Side-chain edits in a minibinder against a PPOX class oxidoreductase

The target is a PPOX class F420-dependent oxidoreductase from Solirubrobacterales. Its binding site includes a nonpolar strand segment, Val33 to Ile35, and the aromatic loop residues Phe18, Trp36, Tyr110 and Phe112. Helices contribute Trp55, Tyr104 and Leu105, while Arg25, Arg53, Asp106 and Arg119 supply charges.

Target sequence: MADTLDGRAREIVADKNFAHLAVPRKDGSIQSVVIWADVDDHGRVTVNSAEGRGWPANLRRAGQATISVANAENPYEFVSLVGKVVEDTHEGADDHIDALAKKYLDADSYPFRQEGEQRIKFVLAPERVALQG

The binder has 69 residues and meets the site mainly through its first and third helices.

Starting binder sequence: SRRERLERLLRNGGRALALMEALKRAGVSKADARAIVLEFIRENGLAPALPELMFFFDDEFGDDDDEDR

Here is the predicted structure of the unmutated complex.
């Protein structure tokens, strides 16, 4: 079935390295964004956004994205993968962005919430996983 | 200490957001505002929050995704 992240590839994505996500827009051009990411207990990649931004709309439409994550301590070591959307939900999305804020900022909760913001959690099954370095 | 560093991160994150709003109200060009905000981020230990802060910057100043529309 869908692949899961394990070994060194899992470690790099699970550490607080920035993830670079690439996803096609409606017109076929590629949107590239830098985001926070994590790995769940099943070895799947998890990412978070808010309604109204471009990349989650494009991700929903495409059903997948390319993700690369370089080890911040050795940028010649990096993971590249295709992430297929297996979950797209608001449920648990607030807790998920809080967990990301803990990972990256060591904060108890996400400190940049805006009035009226609705968070989105995506779970991505990894495919075509390549580890370099 | 780690606790003191975290407390500064949270305060300075709020200051970064306020800075973005102030630059927008003052009519600073997007390019100039970006440079100012990135320097503030670098100088104030906000690098781990860079991806999230720059989404807020794009919300304030408009991102380039709308160019083809």
């Amino acid at each position: 079935m869908a692949d899961t992240l394990d070994g060194r590839a899992r470690e790099i994505v699970a550490d607080k390295n920035f993830a670079h996500l690439a996803v096609p827009r409606k017109d076929g051009s590629i949107q590239s964004v830098v985001i926070w990411a994590d790995v769940d207990d099943h070895g799947r990649v998890t990412v978070n956004s808010a309604e109204g931004r471009g990349w989650p709309a494009n991700l929903r439409r495409a059903g997948q994205a390319t993700i690369s994550v370089a080890n911040a301590e050795n940028p010649y070591e990096f993971v590249s993968l295709v992430g297929k959307v297996v979950e797209d939900t608001h449920e648990g999305a607030d807790d998920h962005i809080d967990a990301l804020a803990k990972k990256y900022l060591d904060a108890d909760s996400y400190p940049f919430r805006q009035e009226g913001e609705q968070r989105i959690k995506f779970v991505l099954a990894p495919e075509r996983v390549a580890l370099q370095g | 200490s780690r606790r003191e560093r975290l407390e500064r991160l949270l305060r300075n994150g709020g200051r970064a957001l306020a800075l973005m709003e102030a630059l927008k109200r003052a009519g600073v060009s997007k390019a100039d505002a970006r440079a100012i905000v990135l320097e503030f981020i670098r100088e104030n230990g906000l690098a781990p929050a860079l991806p999230e802060l720059m989404f807020f910057f794009d919300d304030e100043f408009g991102d380039d995704d709308d160019e083809d529309r």

All structures and binding effects described here come from computational prediction rather than measurement. Each mutant is made from, and compared with, the baseline, meaning the best design so far.

1. Changing alanine 49 to glutamate makes predicted affinity fall sharply. In the baseline, this small third-helix residue lies against target Phe112, whereas the mutant cannot be placed reliably on the target. A longer, charged side chain probably fits poorly in these nonpolar surroundings. Alanine stays.

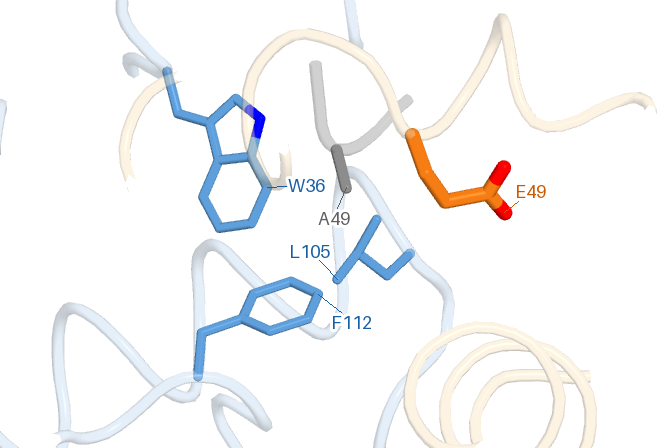
Alanine 49 to glutamate is overlaid on the baseline pose, with the old side chain gray, the new one orange, and target Trp36, Leu105 and Phe112 blue. In every panel, a dashed line is a polar contact in that particular model; the text follows the consensus of the predictions, so the two can differ.

2. The mutant with proline 48 changed to leucine is predicted to bind more tightly. This third-helix position keeps its backbone hydrogen bond to target Trp36 and now also rests against Lys16, Phe18 and Tyr104, plausibly burying more nonpolar surface. Binder Glu52 gains a salt bridge to target Arg119, and binder Arg5 a hydrogen bond to the backbone of target Asp106. This mutant becomes the baseline.

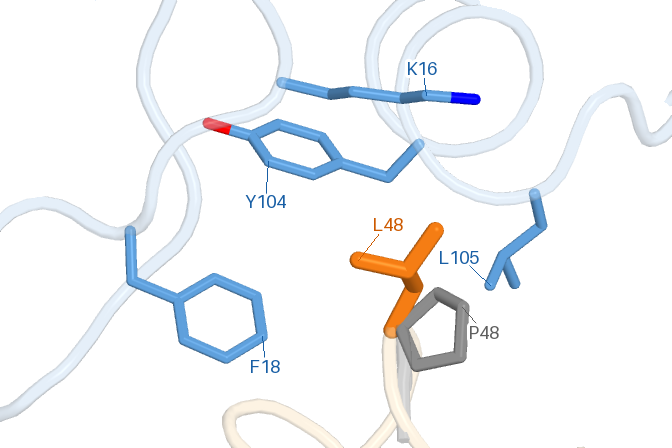
Proline 48 to leucine is shown beside target Lys16, Phe18, Tyr104 and Leu105.

3. With glutamate 52 changed to valine, the modelled interface deteriorates greatly. From the third helix, glutamate touches target Trp36 and Tyr110, hydrogen-bonds to Tyr110 and pairs with Arg119. Valine keeps the aromatic contacts and adds target Phe112, but that apparently cannot compensate for losing the polar bonds. Binder Arg5 also loses contacts. Glutamate is retained.

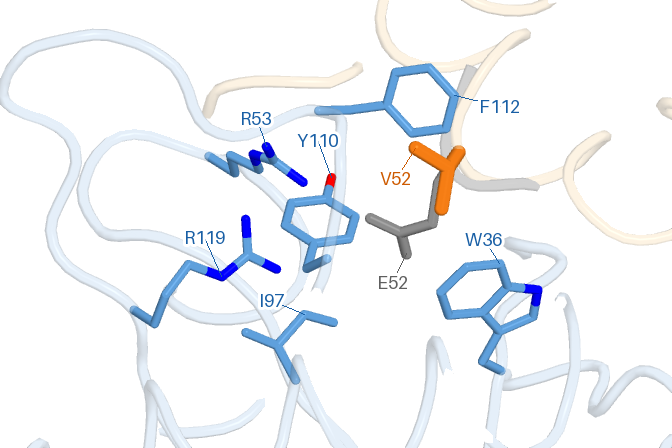
Glutamate 52 to valine appears among target Trp36, Tyr110, Phe112 and Arg119.

4. Editing leucine 48 to glycine lowers predicted affinity. The backbone bond to target Trp36 survives, but the contacts with Lys16, Phe18 and Tyr104 vanish, as do some polar bonds from binder Arg2 and Arg5. This suggests that the leucine side chain itself matters, although glycine may also loosen the helix. The baseline keeps leucine.

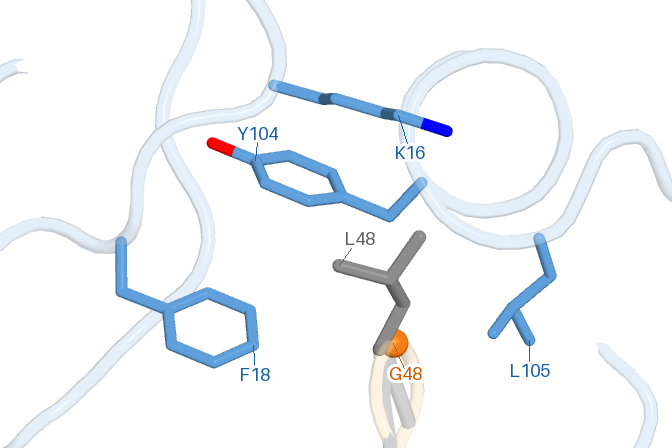
Leucine 48 to glycine is drawn with target Lys16, Phe18 and Tyr104.

5. This mutant combines leucine 10 to isoleucine, glycine 14 to phenylalanine and glutamate 21 to arginine, and the modelled interface improves. All lie in the first helix. Ile10 preserves the contact with target Pro111, Phe14 reaches target Phe112 where glycine has no stable partner, and position 21 remains without lasting contact. Binder Ala49 meanwhile leaves target Phe112. The new aromatic contact may help, but no edit is tested alone. All three are carried forward.

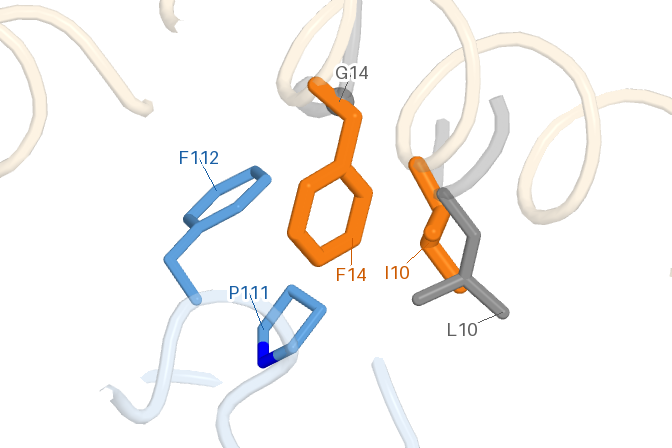
Leucine 10 to isoleucine and glycine 14 to phenylalanine are shown with target Pro111 and Phe112.

6. Changing proline 51 to tryptophan gives a mutant predicted to bind far more weakly. The third-helix proline nestles against target Phe18, Val34, Ile35 and Trp36. With tryptophan, no dependable binding arrangement emerges, suggesting that this spot has room for a compact ring but not a bulky one. Proline remains.

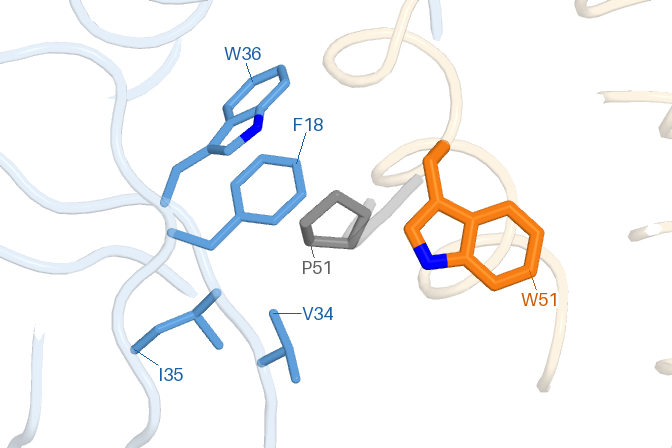
Proline 51 to tryptophan is overlaid on the baseline pose beside target Phe18, Val34, Ile35 and Trp36.

7. Editing glutamate 67 to aspartate leaves predicted affinity about the same. This residue in the binder's tail has no persistent partner, and aspartate only grazes target Lys26, so shortening the acid probably matters little. The baseline stands.

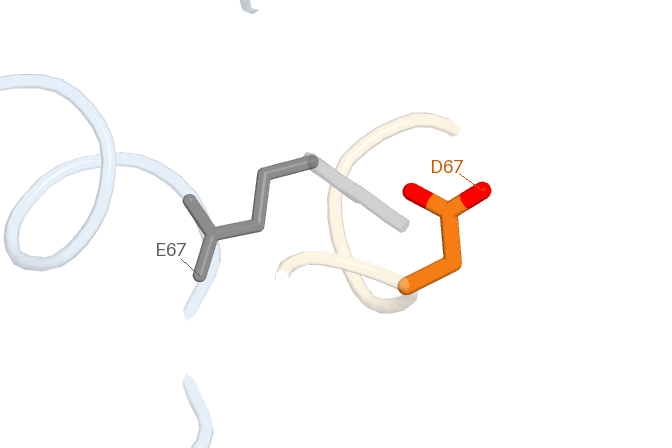
Glutamate 67 to aspartate is shown with the baseline overlaid on the mutant pose and no target residue near enough to draw.

8. With arginine 2 to serine, proline 51 to tyrosine and phenylalanine 55 to tryptophan together, predicted affinity falls steeply. In the first helix, Ser2 gives up salt bridges to target Asp106 and Asp108. In the third, both new rings lose target Ile35, and Tyr51 also loses Trp36. Binder Leu48 slips off target Phe18 and Tyr104. Crowding at position 51 would agree with mutant 6, though the effects cannot be separated. None of these edits is kept.

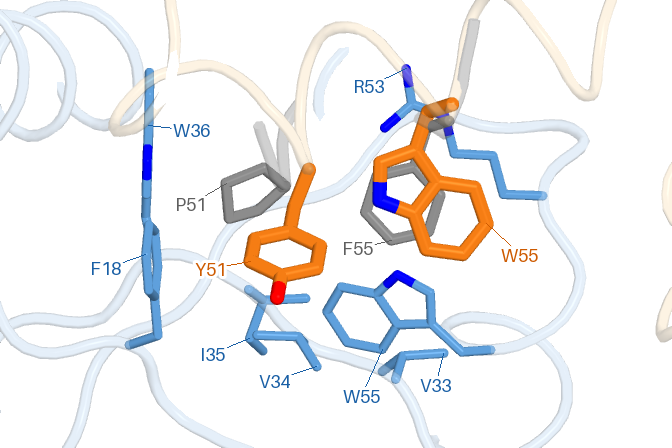
Proline 51 to tyrosine and phenylalanine 55 to tryptophan appear with target Phe18, Val33 to Trp36, Arg53 and Trp55.

9. Combining arginine 2 to serine, phenylalanine 55 to glutamate and phenylalanine 56 to methionine scarcely alters predicted binding. Ser2 again forfeits the salt bridges. Glu55 trades contact with target Val33 and Ile35 for a salt bridge to target Arg53 and a hydrogen bond to target Trp55. Its neighbour Met56 keeps target Phe112 but loses Gln114. Gains and losses may cancel, and the baseline is unchanged.

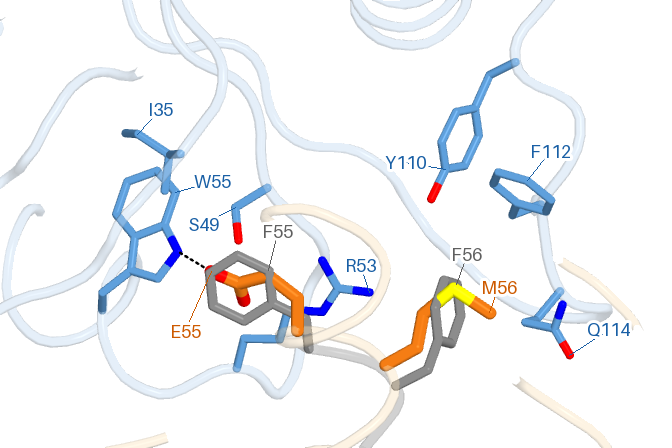
Phenylalanine 55 to glutamate and phenylalanine 56 to methionine are drawn with target Ile35, Arg53, Trp55, Phe112 and Gln114.

10. Predicted affinity holds roughly steady when aspartate 65 changes to asparagine. This tail residue exchanges its salt bridge with target Arg25 for a backbone hydrogen bond to the same residue, so the charge seems dispensable. Aspartate stays.

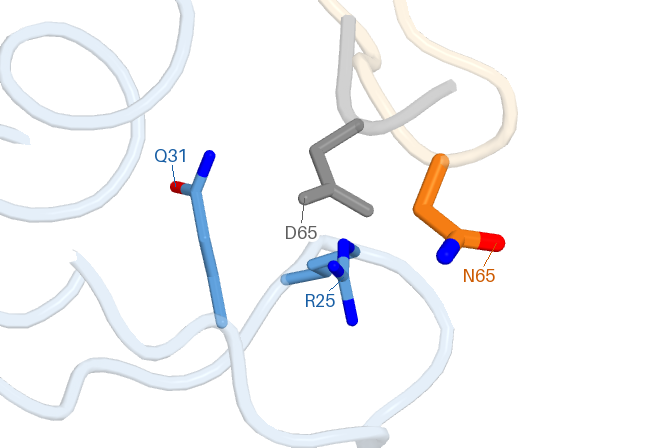
Aspartate 65 to asparagine is shown near target Arg25 and Gln31.

11. Under the edits leucine 6 to aspartate, alanine 47 to leucine and phenylalanine 55 to glutamate, the modelled interface deteriorates markedly. First-helix Asp6 loses leucine's contact with target Asp106 and hydrogen-bonds to the backbone of Asp108, bringing like charges together. Position 47 still just brushes target Phe18, and Glu55 repeats its polar bonds from mutant 9. Since that mutant tolerates Glu55, repulsion at position 6 is a plausible but unproven cause. All three edits are dropped.

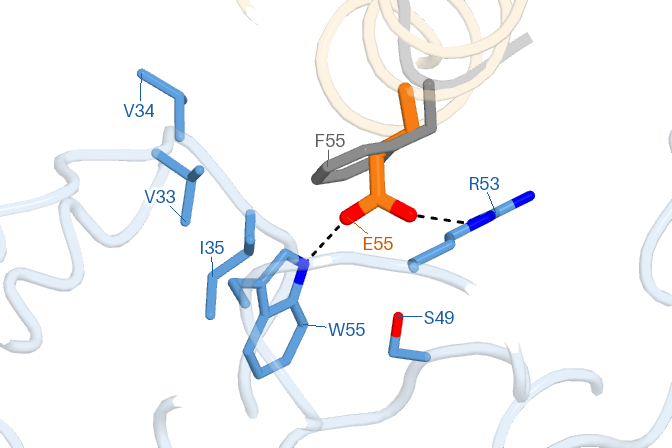
Phenylalanine 55 to glutamate appears beside target Val33, Ile35, Arg53 and Trp55.

12. A mutant carrying glutamate 52 to tryptophan, aspartate 59 to glutamate and aspartate 63 to tyrosine is predicted to bind much more weakly. Its placement on the target is uncertain. In the baseline, Asp59 and Asp63 only skim target Arg53 and Gln31, respectively, whereas Glu52 bonds to target Tyr110 and Arg119. Together with mutant 3, this makes position 52 the likeliest culprit. The baseline holds.

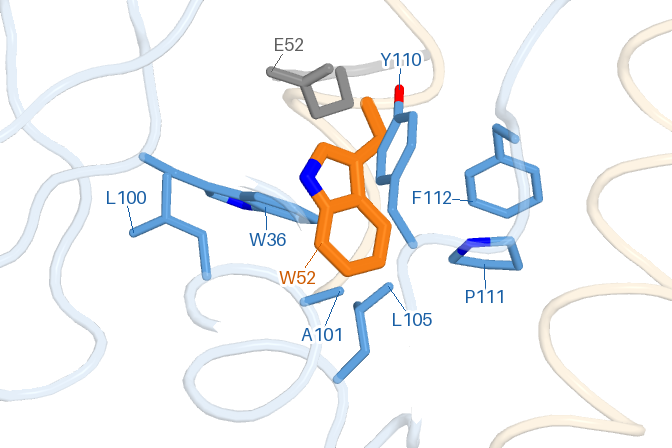
Glutamate 52 to tryptophan is overlaid on the baseline pose among target Trp36, Leu105, Tyr110 and Phe112.

13. When phenylalanine 56 changes to histidine, predicted affinity rises. Phenylalanine lies against target Phe112 and Gln114. Histidine keeps the Phe112 contact and adds hydrogen bonds to that residue's backbone and to target Tyr110, so a polar ring seems well matched to this loop. Binder Leu17 also reaches target Phe112, while binder Arg5 loses its salt bridge to target Asp106. His56 joins the baseline.

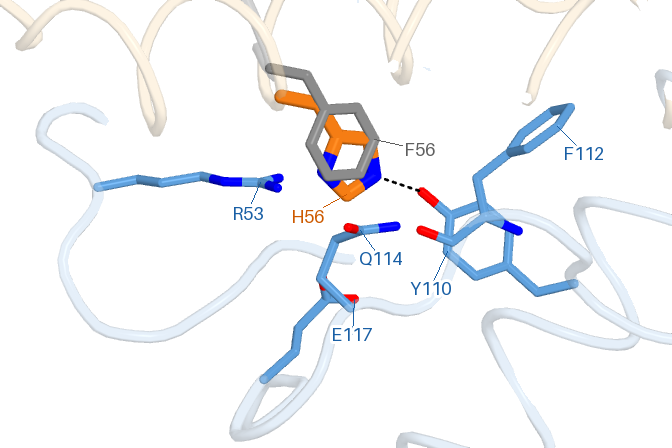
Phenylalanine 56 to histidine is shown with target Tyr110, Phe112 and Gln114.

14. Together, phenylalanine 14 to leucine, alanine 47 to serine and arginine 69 to histidine make little difference to predicted binding. Before and after, position 14 only lightly meets target Pro111 and Phe112, position 47 grazes target Phe18, and the terminal residue has no lasting partner. An aromatic ring at position 14 thus appears unnecessary here. The edits are not adopted.

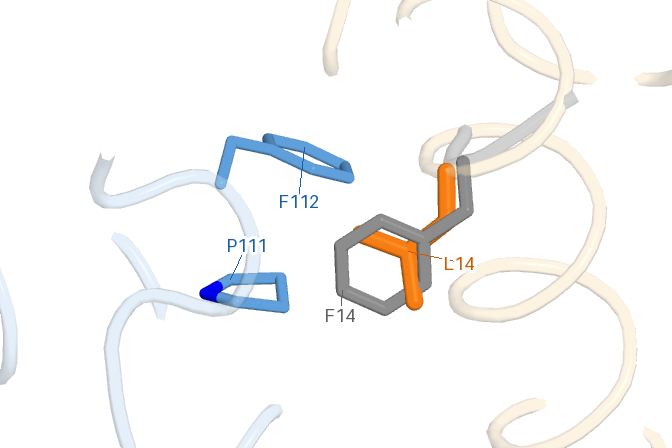
Phenylalanine 14 to leucine is drawn beside target Pro111 and Phe112.

15. Glutamate 67 to aspartate, now made in the His56 baseline, leaves predicted affinity essentially level. Faint contacts with target Lys26, Gly52, Gly54 and Ala57 disappear, suggesting that they contribute little. Glutamate remains.

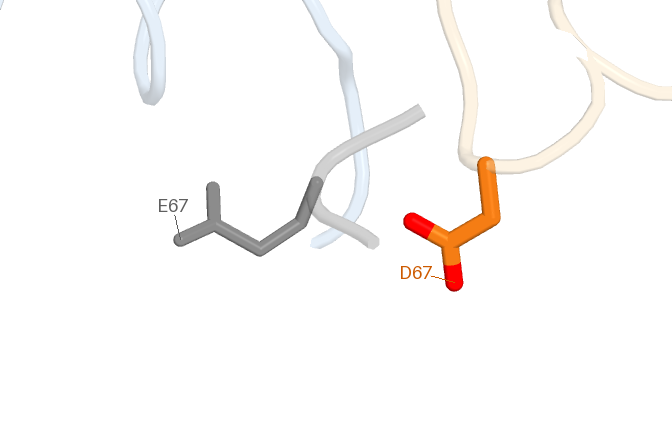
Glutamate 67 to aspartate appears with the baseline laid onto the mutant pose and no target residue within drawing range.

16. Changing alanine 49 to methionine causes a large fall in predicted affinity. Methionine keeps alanine's contact with target Leu105 and adds Phe112, but binder Leu48 loses target Tyr104 and binder Leu53 loses target Phe112. The larger residue may displace its neighbours, and a size limit would also explain mutant 1. Alanine is kept.

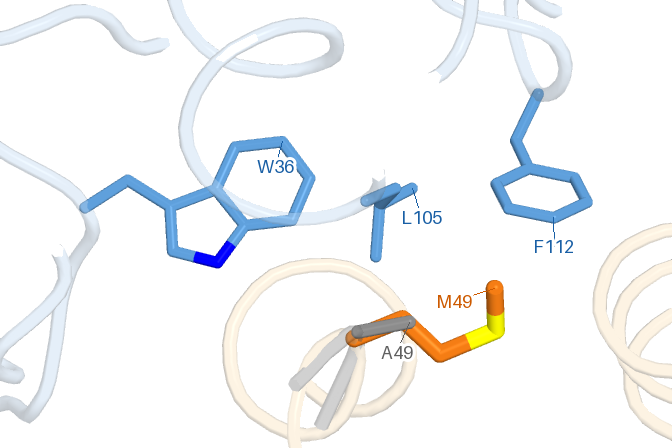
Alanine 49 to methionine is shown among target Trp36, Leu105 and Phe112.

The best design overall is mutant 13, which differs from the start in carrying Ile10, Phe14, Arg21, Leu48 and His56. Its interface is modelled with confidence, and it is predicted to bind far more tightly than the starting binder.

Final binder sequence: SRRERLERLIRNGFRALALMRALKRAGVSKADARAIVLEFIRENGLALALPELMFHFDDEFGDDDDEDR

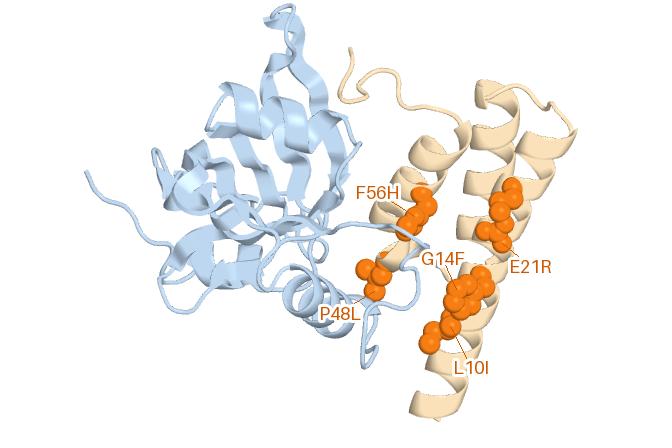
The whole final complex shows the target in pale blue, the binder in pale orange, and side chains that differ from the start as orange spheres.

For this target, the predictions favor an interface carried by the binder's third helix: a nonpolar leucine at 48, a small alanine at 49, a compact proline at 51, glutamate at 52 to engage target Tyr110 and Arg119, and a hydrogen-bonding histidine at 56. Binder Leu53 and Phe55 add nonpolar contact, although glutamate at 55 is tolerated in one combination. In the first helix, Leu6, Leu9, Ile10 and Leu17 cover the target stretch from Leu105 to Phe112, while conservative edits in the tail matter little. The predictions argue against larger side chains at 49, bulky aromatics at 51, glycine at 48, nonpolar replacements at 52 and, less certainly, an acid at 6 beside target Asp108.